The target was a DUF4442 domain-containing protein from Gammaproteobacteria, with the sequence: MKLPDIRSIYALPGGRRLISRGIGFVAPYSGSIGARVEALADGHARLRMPDKRSNRNHLSSIHACALSTLAETTAGLSVLYSLPADMRGIAVHLGVDYHAKARGPIVATARWAVPASGEQVERDIEVLMHDRDDVLVASAIVRYRLGPRG

The starting design was a minibinder of 94 residues, with the sequence: SEFEEVKKKANELIDKAVQAIKDGDQNKGVSYVRMALSAIKNSNLSSKQKDYLYKMVGQMLDDNYKKIKASGDKKKAENMLLLYFVWAFGRNFS

This is the structural model for those sequences.
């Protein structure tokens, strides 16, 4: 009997919506930004964060911390989707550079090199964040420590 | 033995999680799954014993998903997949 995994869930009709809902159930803080999954693939994730009031600062730009949360969430889903079943990972660093005032919605794209099964390695996941005008408003590195399960 | 005690607790918590989905309370269902995973994680069991119990929890969720899906209740089946997502996420980051 084959146990379902995130890849199987993603492949279902409405799977992106289910995974998007799942963010808030697993990580309520991360879910608070309301990100929706647009695409998942090996070493890749794309999420869209809506322009909602709770994601804005007092000047009606997207809050820096909402961008940081989006970066971490996008990287984390890419790891969850991509990592072989015998591997695990933990984020050990988040660094974000803010390039311009951000006006939502924001699209975040994560890219990284998925390791072979059995490796004990660190990987940097690059997350690029573009605003509604396709301006690169922020970029991030999320570093994961990856290794075999027990 | 501690293994049998943790196994029993995990089984009971997953049964409660499934019942919560049947009662329409997915938030309570998620809480019970988290409690089951925490009981396994925080135990003094070996890595092999913990892995066995994690797999057991996933199998229980999959079995119940299939039963609810076969009953035709699409909403409850979707909410069962949410519990499985919570299980899968914890397994990959623990």
């Amino acid at each position: 009997m084959k146990l379902p995994d995130i890849r199987s869930i993603y492949a279902l009709p409405g799977g992106r919506r289910l995974i998007s809902r799942g963010i808030g159930f697993v990580a309520p803080y991360s879910g608070s930004i309301g990100a929706r999954v647009e695409a998942l693939a090996d070493g890749h994730a794309r999420l869209r964060m809506p322009d909602k009031r709770s994601n804005r600062n007092h000047l009606s730009s997207i809050h820096a911390c909402a961008l940081s949360t989006l970066a971490e969430t996008t990287a984390g889903l890419s790891v969850l989707y991509s990592l072989p079943a015998d591997m695990r990972g933990i984020a050990v660093h988040l660094g974000v550079d803010y390039h311009a005032k951000a006006r939502g919605p924001i699209v975040a794209t994560a890219r990284w090199a998925v390791p072979a099964s059995g490796e004990q390695v660190e990987r940097d996941i690059e997350v690029l964040m573009h605003d509604r005008d396709d301006v690169l408003v922020a970029s991030a590195i999320v570093r994961y420590r990856l290794g075999p399960r027990g | 033995s501690e293994f049998e005690e943790v196994k029993k607790k995990a089984n009971e918590l997953i049964d409660k999680a499934v019942q919560a989905i049947k009662d329409g309370d997915q938030n309570k269902g998620v809480s019970y799954v988290r409690m089951a995973l925490s009981a396994i994680k925080n135990s003094n069991l070996s890595s092999k014993q913990k892995d066995y119990l994690y797999k057991m929890v996933g199998q229980m969720l999959d079995d119940n998903y299939k039963k609810i899906k076969a009953s035709g209740d699409k909403k409850k089946a979707e909410n069962m997949l949410l519990l499985y997502f919570v299980w899968a996420f914890g397994r990959n980051f623990s």

The site was a largely hydrophobic surface bordered by arginines. On one side lay the target's N-terminal loop, including Leu3 and Pro4, and the helical residues Ile6, Leu18, Ile19, Arg21, Phe25 and Val26. On the other lay Val79 and Leu80 in a further helix, Arg88, Gly89 and Tyr144 in strands, and Arg149 in the C-terminal loop. The starting binder covered this surface mainly with its fourth helix, using residues from Glu78 to Phe93, with smaller contributions from its second and third helices. All structures and outcomes described here were predicted by a structural model and, though plausible, have not been verified by experiment. Each trial was made on the working design, the best variant up to that point, and was compared with it.

The first trial made the edit N92M, which far outperformed the starting design in silico. Near the end of the binder's fourth helix, Asn92 had rested against target Leu80 and formed a hydrogen bond with target Arg149. Methionine gave up that bond but reached Leu83 and Arg88 of the target as well as Leu80, and the main-chain hydrogen bond to target Gly89 persisted. Binder Arg91 also gained a hydrogen bond to the backbone of target Ala85. A flexible, nonpolar side chain probably suited this leucine-lined patch better than a short amide, which is costly to remove from water. N92M was carried forward.

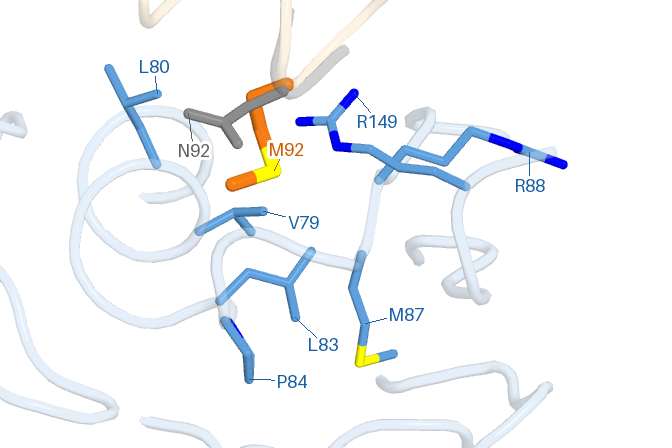
The N92M edit among target Leu80, Leu83, Arg88 and Arg149, with the old side chain in gray, the new one in orange and target residues in blue. The close-ups each come from a single predicted structure, whose polar contacts are dashed; the text goes by what most predictions agree on, which may be fewer bonds.

In the second trial, F85L was predicted to be tolerated, and the working design stayed as it was. From the middle of the fourth helix, binder Phe85 had spanned target Ile6, Ile19, Gly22, Val26, Leu77 and Leu80. The smaller leucine retained Ile6 and Ile19 and added Ile9, while binder Leu81 and Leu82 picked up target Ile9 and Leu18, respectively. This new aliphatic packing may have compensated for the lost reach of the ring.

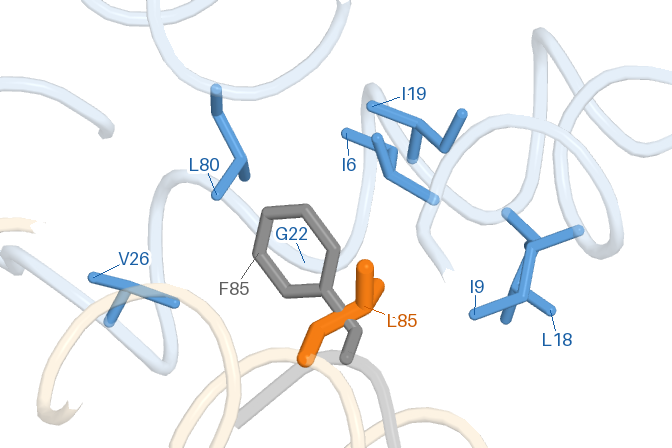
The F85L edit with target Ile6, Ile9, Ile19, Val26 and Leu80.

The third trial introduced R91E, and the variant was predicted to bind far worse. Binder Arg91 had lain against target Arg149 despite their like charges, bonding to it through the binder's main chain and also to the backbone of target Ala85. Glutamate might have been expected to complement Arg149, but the variant could not be placed reliably on the target, so there were no contacts from which to explain the result. Arg91 was retained.

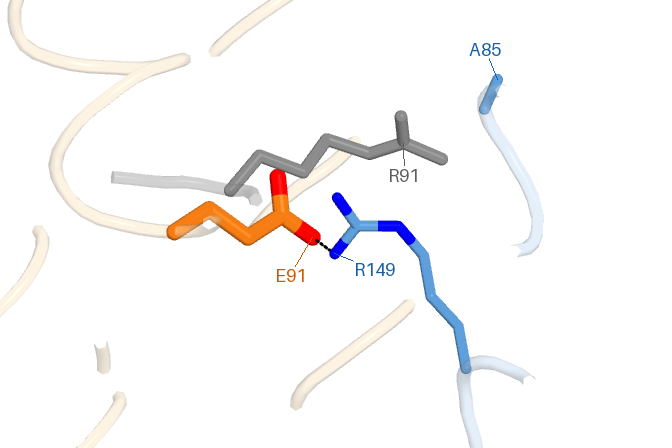
The R91E edit beside target Ala85 and Arg149.

The fourth trial combined S47Y and Q59M in the binder's third helix, and the pair underperformed in silico. Ser47 had only grazed target Gly150, whereas tyrosine lay against both Arg149 and Gly150. Methionine at position 59 met target Leu3, as glutamine had. Despite some added packing elsewhere, the salt bridge between binder Glu78 and target Arg21 disappeared, and binder Met92 and Phe93 lost touch with target Arg88 and Val79, respectively. These losses may have outweighed the gains, although the trial could not assign them to either edit. Neither was kept.

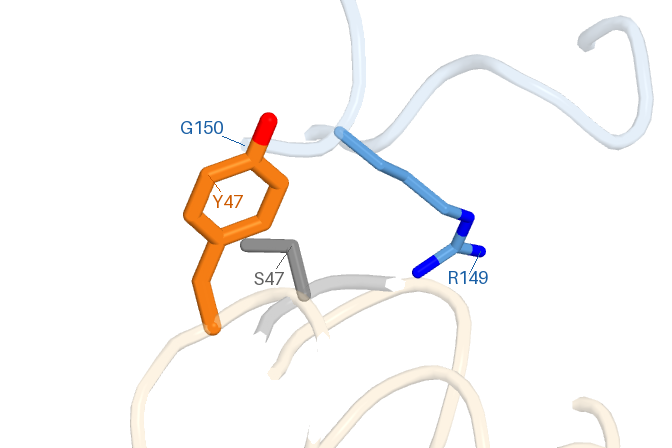
The S47Y edit beside target Arg149 and Gly150.

L81Y, the edit of the fifth trial, was predicted to be severely damaging. Binder Leu81, early in the fourth helix, had touched target Leu18, and tyrosine extended to Leu12 as well. Farther along the helix, however, binder Val86 parted from target Val26, and binder Arg91 lost its bond to target Ala85. One reading is that the bulky, polar-tipped ring could fit only by shifting the helix. The working design kept its leucine.

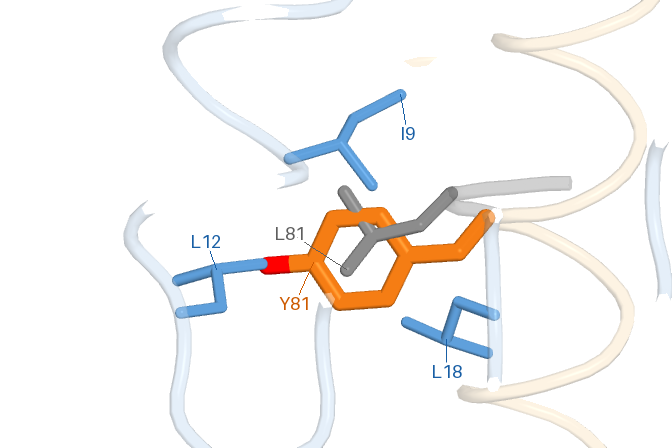
The L81Y edit with target Ile9, Leu12 and Leu18.

With F93W, the sixth trial underperformed the working design in silico by a wide margin. Binder Phe93, at the end of the fourth helix, had nestled among target Val79, Leu80 and Tyr144. Tryptophan lay instead against the target strand at Gly89 and Ile90, and the adjacent binder Met92 lost its contacts with target Leu83 and Arg88. The indole was probably too large for the recess that held the phenyl ring, and its relocation seemed to unsettle its neighbour. The edit was discarded.

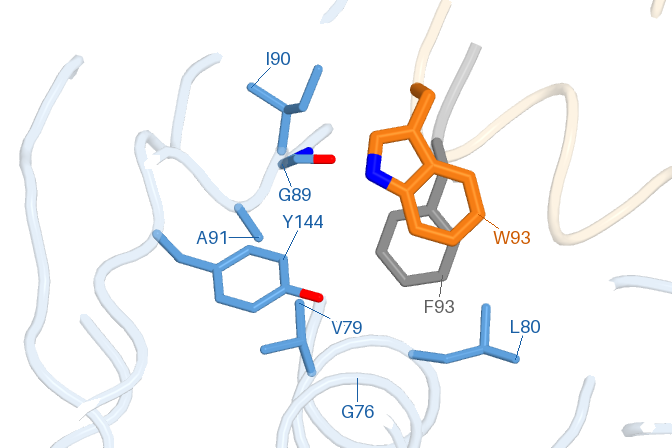
The F93W edit with target Val79, Leu80, Gly89, Ile90 and Tyr144.

The seventh trial made the same substitution one helical turn earlier, F89W, and this variant was predicted to bind better. In the working design, binder Phe89 had contacted only target Val26. Tryptophan held that contact and extended to target Leu77 and Leu80, bridging the two sides of the site. Here there appeared to be spare hydrophobic space, which the larger ring could fill without displacing other contacts. F89W joined N92M in the working design.

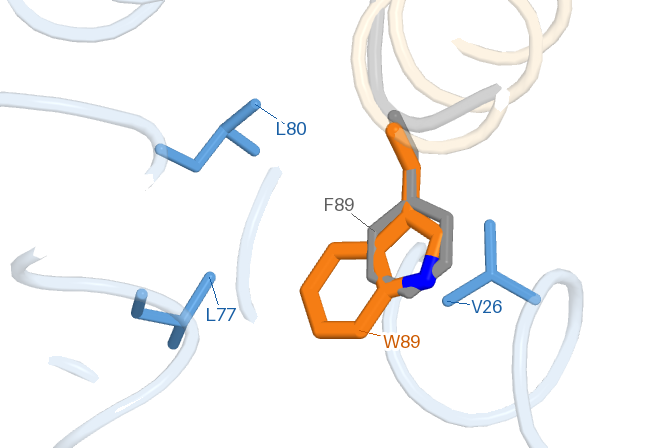
The F89W edit with target Val26, Leu77 and Leu80.

The eighth trial paired Q26L with Y84I, a combination predicted to be advantageous. In the binder's second helix, Gln26 had merely brushed target Arg21 and Phe25, whereas leucine settled against the Phe25 ring. In the fourth helix, Tyr84 had hydrogen-bonded to the backbone of target Pro4 and Asp5 and reached Ile9, while isoleucine kept only a nonpolar contact with Pro4. Nearby, binder Leu81 gained target Leu12, binder Leu82 moved from target Phe25 to Leu18 and Arg21, and binder Asn79 lost its hydrogen bond to Arg21. Improved hydrophobic packing plausibly outweighed the lost hydrogen bonds, but neither edit could be credited alone. Both were carried forward.

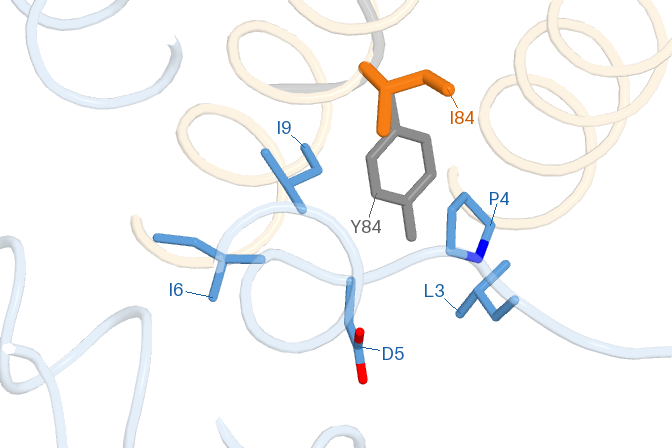
The Y84I edit with target Leu3, Pro4, Asp5, Ile6 and Ile9.

In the ninth trial, E78D and L82Q together performed on a par with the working design in silico. Shortening binder Glu78 to aspartate removed its salt bridge with target Arg21 and left it only marginally in touch with Leu18. Glutamine at binder position 82 also left Arg21, but it stayed against target Leu18, bonded to that residue's backbone and reached Phe25. Either the changes offset each other, or the salt bridge contributed little, as is common for exposed ion pairs. The edits were not adopted.

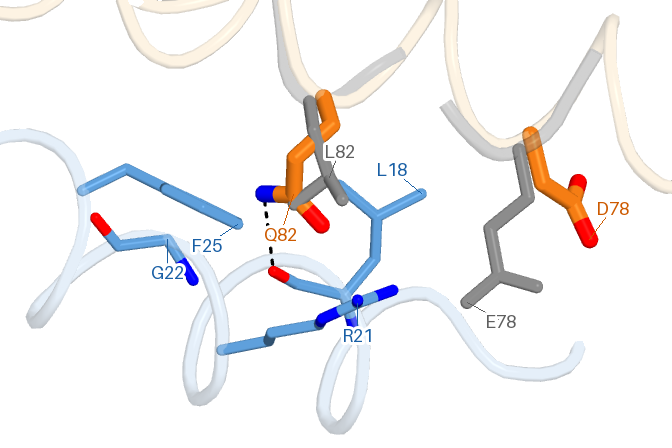
The L82Q and E78D edits with target Leu18, Arg21, Gly22 and Phe25.

The tenth trial, N79D, left predicted binding essentially unchanged. Binder Asn79 by now made only glancing contact with target Arg21, and aspartate did the same. The new negative charge formed no salt bridge, which probably explained its lack of effect, and Asn79 remained.

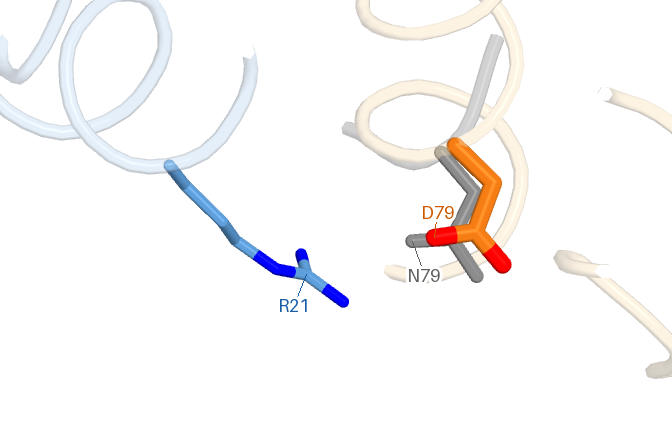
The N79D edit near target Arg21.

V30Q and K66Q were made together in the eleventh trial and were predicted to be damaging. Binder Val30, in the second helix, had leaned on target Phe25, as did the glutamine that replaced it. Position 66, in the third helix, had no persistent contact with the target before or after, and the only contact lost was between binder Trp89 and target Gly76. A polar amide may have been a poorer partner for Phe25, but an indirect effect of removing the lysine could not be excluded. Both edits were dropped.

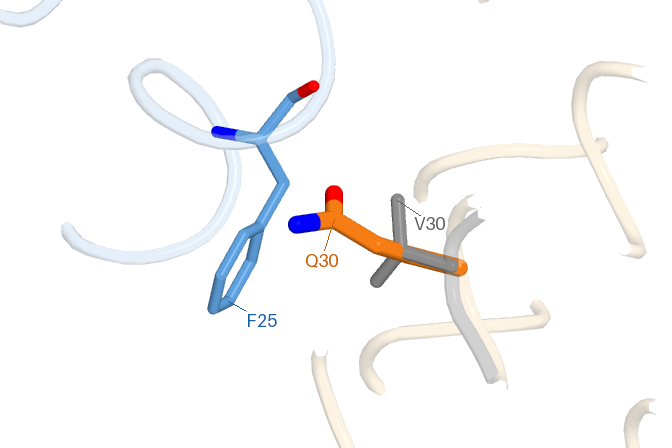
The V30Q edit beside target Phe25.

The twelfth trial tested V30I, which was predicted to be tolerated. Isoleucine met target Phe25 as valine had, and its extra carbon found no new partner. The contact between binder Trp89 and target Gly76 disappeared here too, making that loss an unlikely explanation for the preceding result. The working design kept Val30.

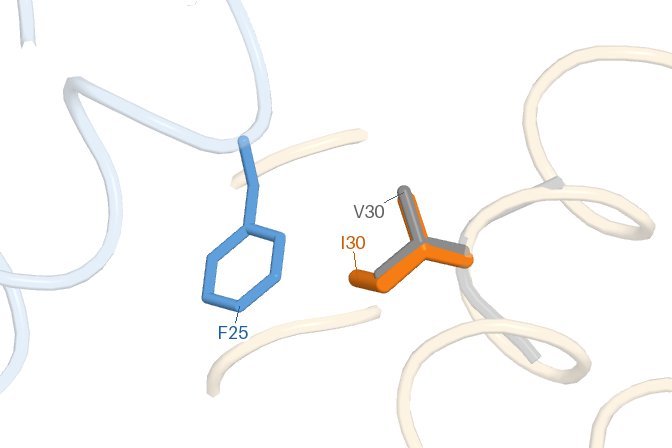
The V30I edit beside target Phe25.

In the thirteenth trial, the F85I variant was predicted to bind about as well as the working design. Isoleucine gave up the ring's contacts with target Gly22, Val26, Leu77 and Leu80, and sat among Ile6, Ile9, Leu18 and Ile19. Its neighbours adjusted, with binder Val86 moving from target Val26 to Phe25 and binder Trp89 reaching target Ile23. This broad hydrophobic region seemed able to accept side chains of several shapes. Phe85 stayed in place.

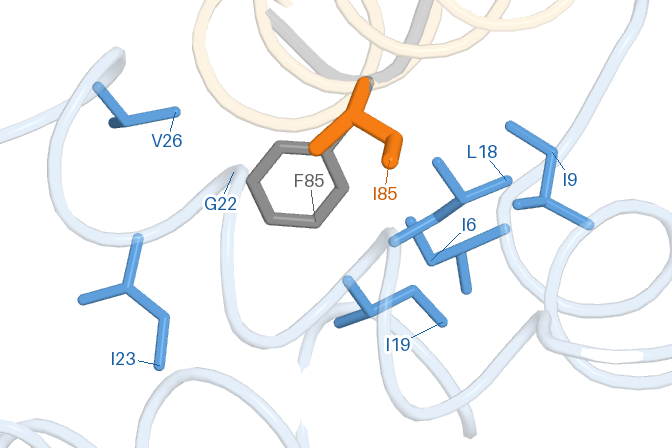
The F85I edit with target Ile6, Ile9, Leu18, Ile19, Ile23 and Val26.

The fourteenth trial combined Q59M with F85L and roughly matched the working design in silico. Binder Gln59 had touched target Met1, to which methionine added Leu3, while Leu85 occupied the same aliphatic cluster as Ile85 had. Since F85L alone had been neutral, Q59M probably mattered little. That pointed tentatively to S47Y as the liability in the fourth trial, although the working design had changed in between. Neither edit was taken up.

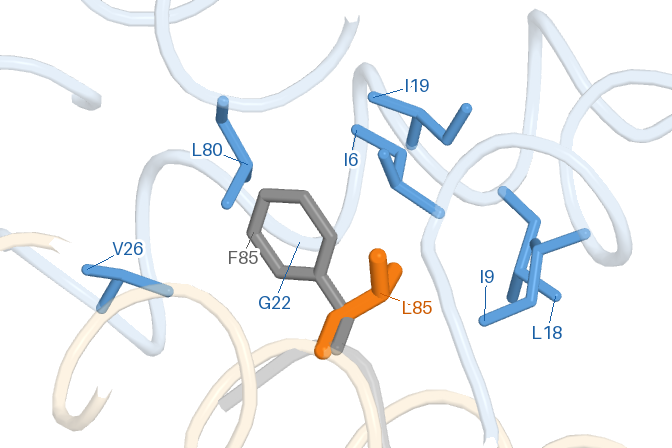
The F85L edit with target Ile6, Ile9, Leu18, Ile19 and Leu80.

The fifteenth trial introduced L81F and V86F, and predicted binding became far worse. Binder Phe81 kept the leucine's contact with target Leu18 but exchanged Leu12 for Ile9 and Ile19, while Phe86 touched only target Val26, as valine had. Among other rearrangements, binder Val30 separated from target Phe25, and binder Leu82 moved from target Leu18 to Phe25. The rings may have crowded the helix out of its preferred position. This agreed with the result for L81Y, but the share of each edit was unresolved, and both were rejected.

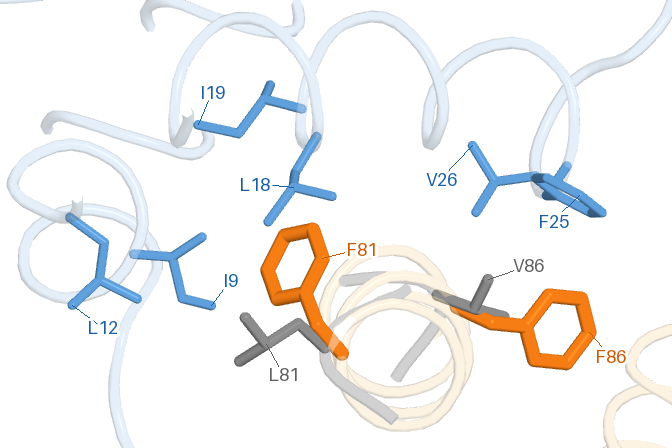
The L81F and V86F edits with target Ile9, Leu12, Leu18, Ile19, Phe25 and Val26.

In the sixteenth trial, R91Q was predicted to be tolerated and was not carried forward. Glutamine lost the arginine's bond to target Ala85, but it preserved the main-chain bond to target Arg149, added a side-chain bond to it and removed the pairing of like charges. Binder Trp87 also lost contact with target Leu3. A positive charge at position 91 thus appeared dispensable, suggesting that R91E had suffered from the introduction of a carboxylate more than from the loss of arginine.

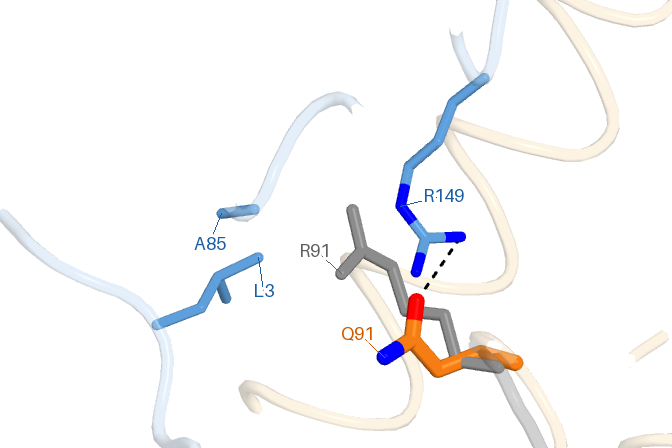
The R91Q edit with target Leu3, Ala85 and Arg149.

The best design overall was the one from the eighth trial, which carried Q26L, Y84I, F89W and N92M. It far outperformed the starting design in silico, and its interface was predicted with confidence. Its sequence was: SEFEEVKKKANELIDKAVQAIKDGDLNKGVSYVRMALSAIKNSNLSSKQKDYLYKMVGQMLDDNYKKIKASGDKKKAENMLLLIFVWAWGRMFS

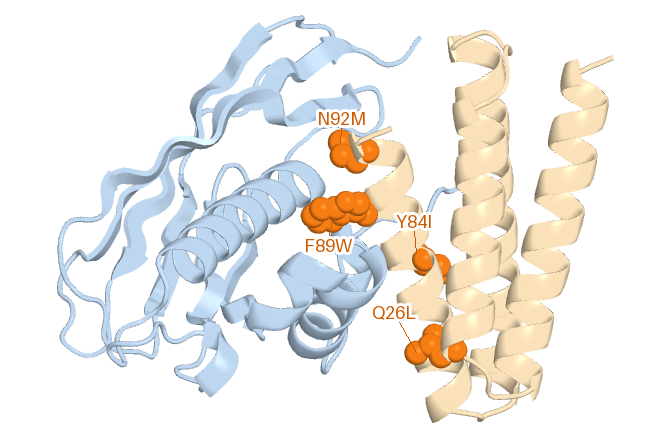
The whole final complex, with the target in pale blue, the binder in pale orange and the side chains that differ from the start as orange spheres.

Taken together, the predictions favored a binder that laid one hydrophobic helix across the site, with each side chain sized to its position. The clearest preferences were for methionine at binder position 92, against target Leu80 and Leu83; tryptophan at 89, bridging target Val26, Leu77 and Leu80; and phenylalanine at 93, beside target Val79 and Tyr144. Position 85 accepted phenylalanine, leucine or isoleucine, while 81 did best with leucine. Target Phe25 was well served by aliphatic partners, namely valine or isoleucine at binder position 30 and leucine at 26, the latter favored jointly with isoleucine at 84. Polar changes near target Arg21 brought no predicted gain, and binder position 91 accepted arginine or glutamine. The edits to avoid were glutamate at 91, tryptophan at 93 and tyrosine at 81, along with the pairs L81F with V86F, S47Y with Q59M, and V30Q with K66Q. Added bulk was favored where it appeared to fill hydrophobic space while leaving the rest of the interface seated.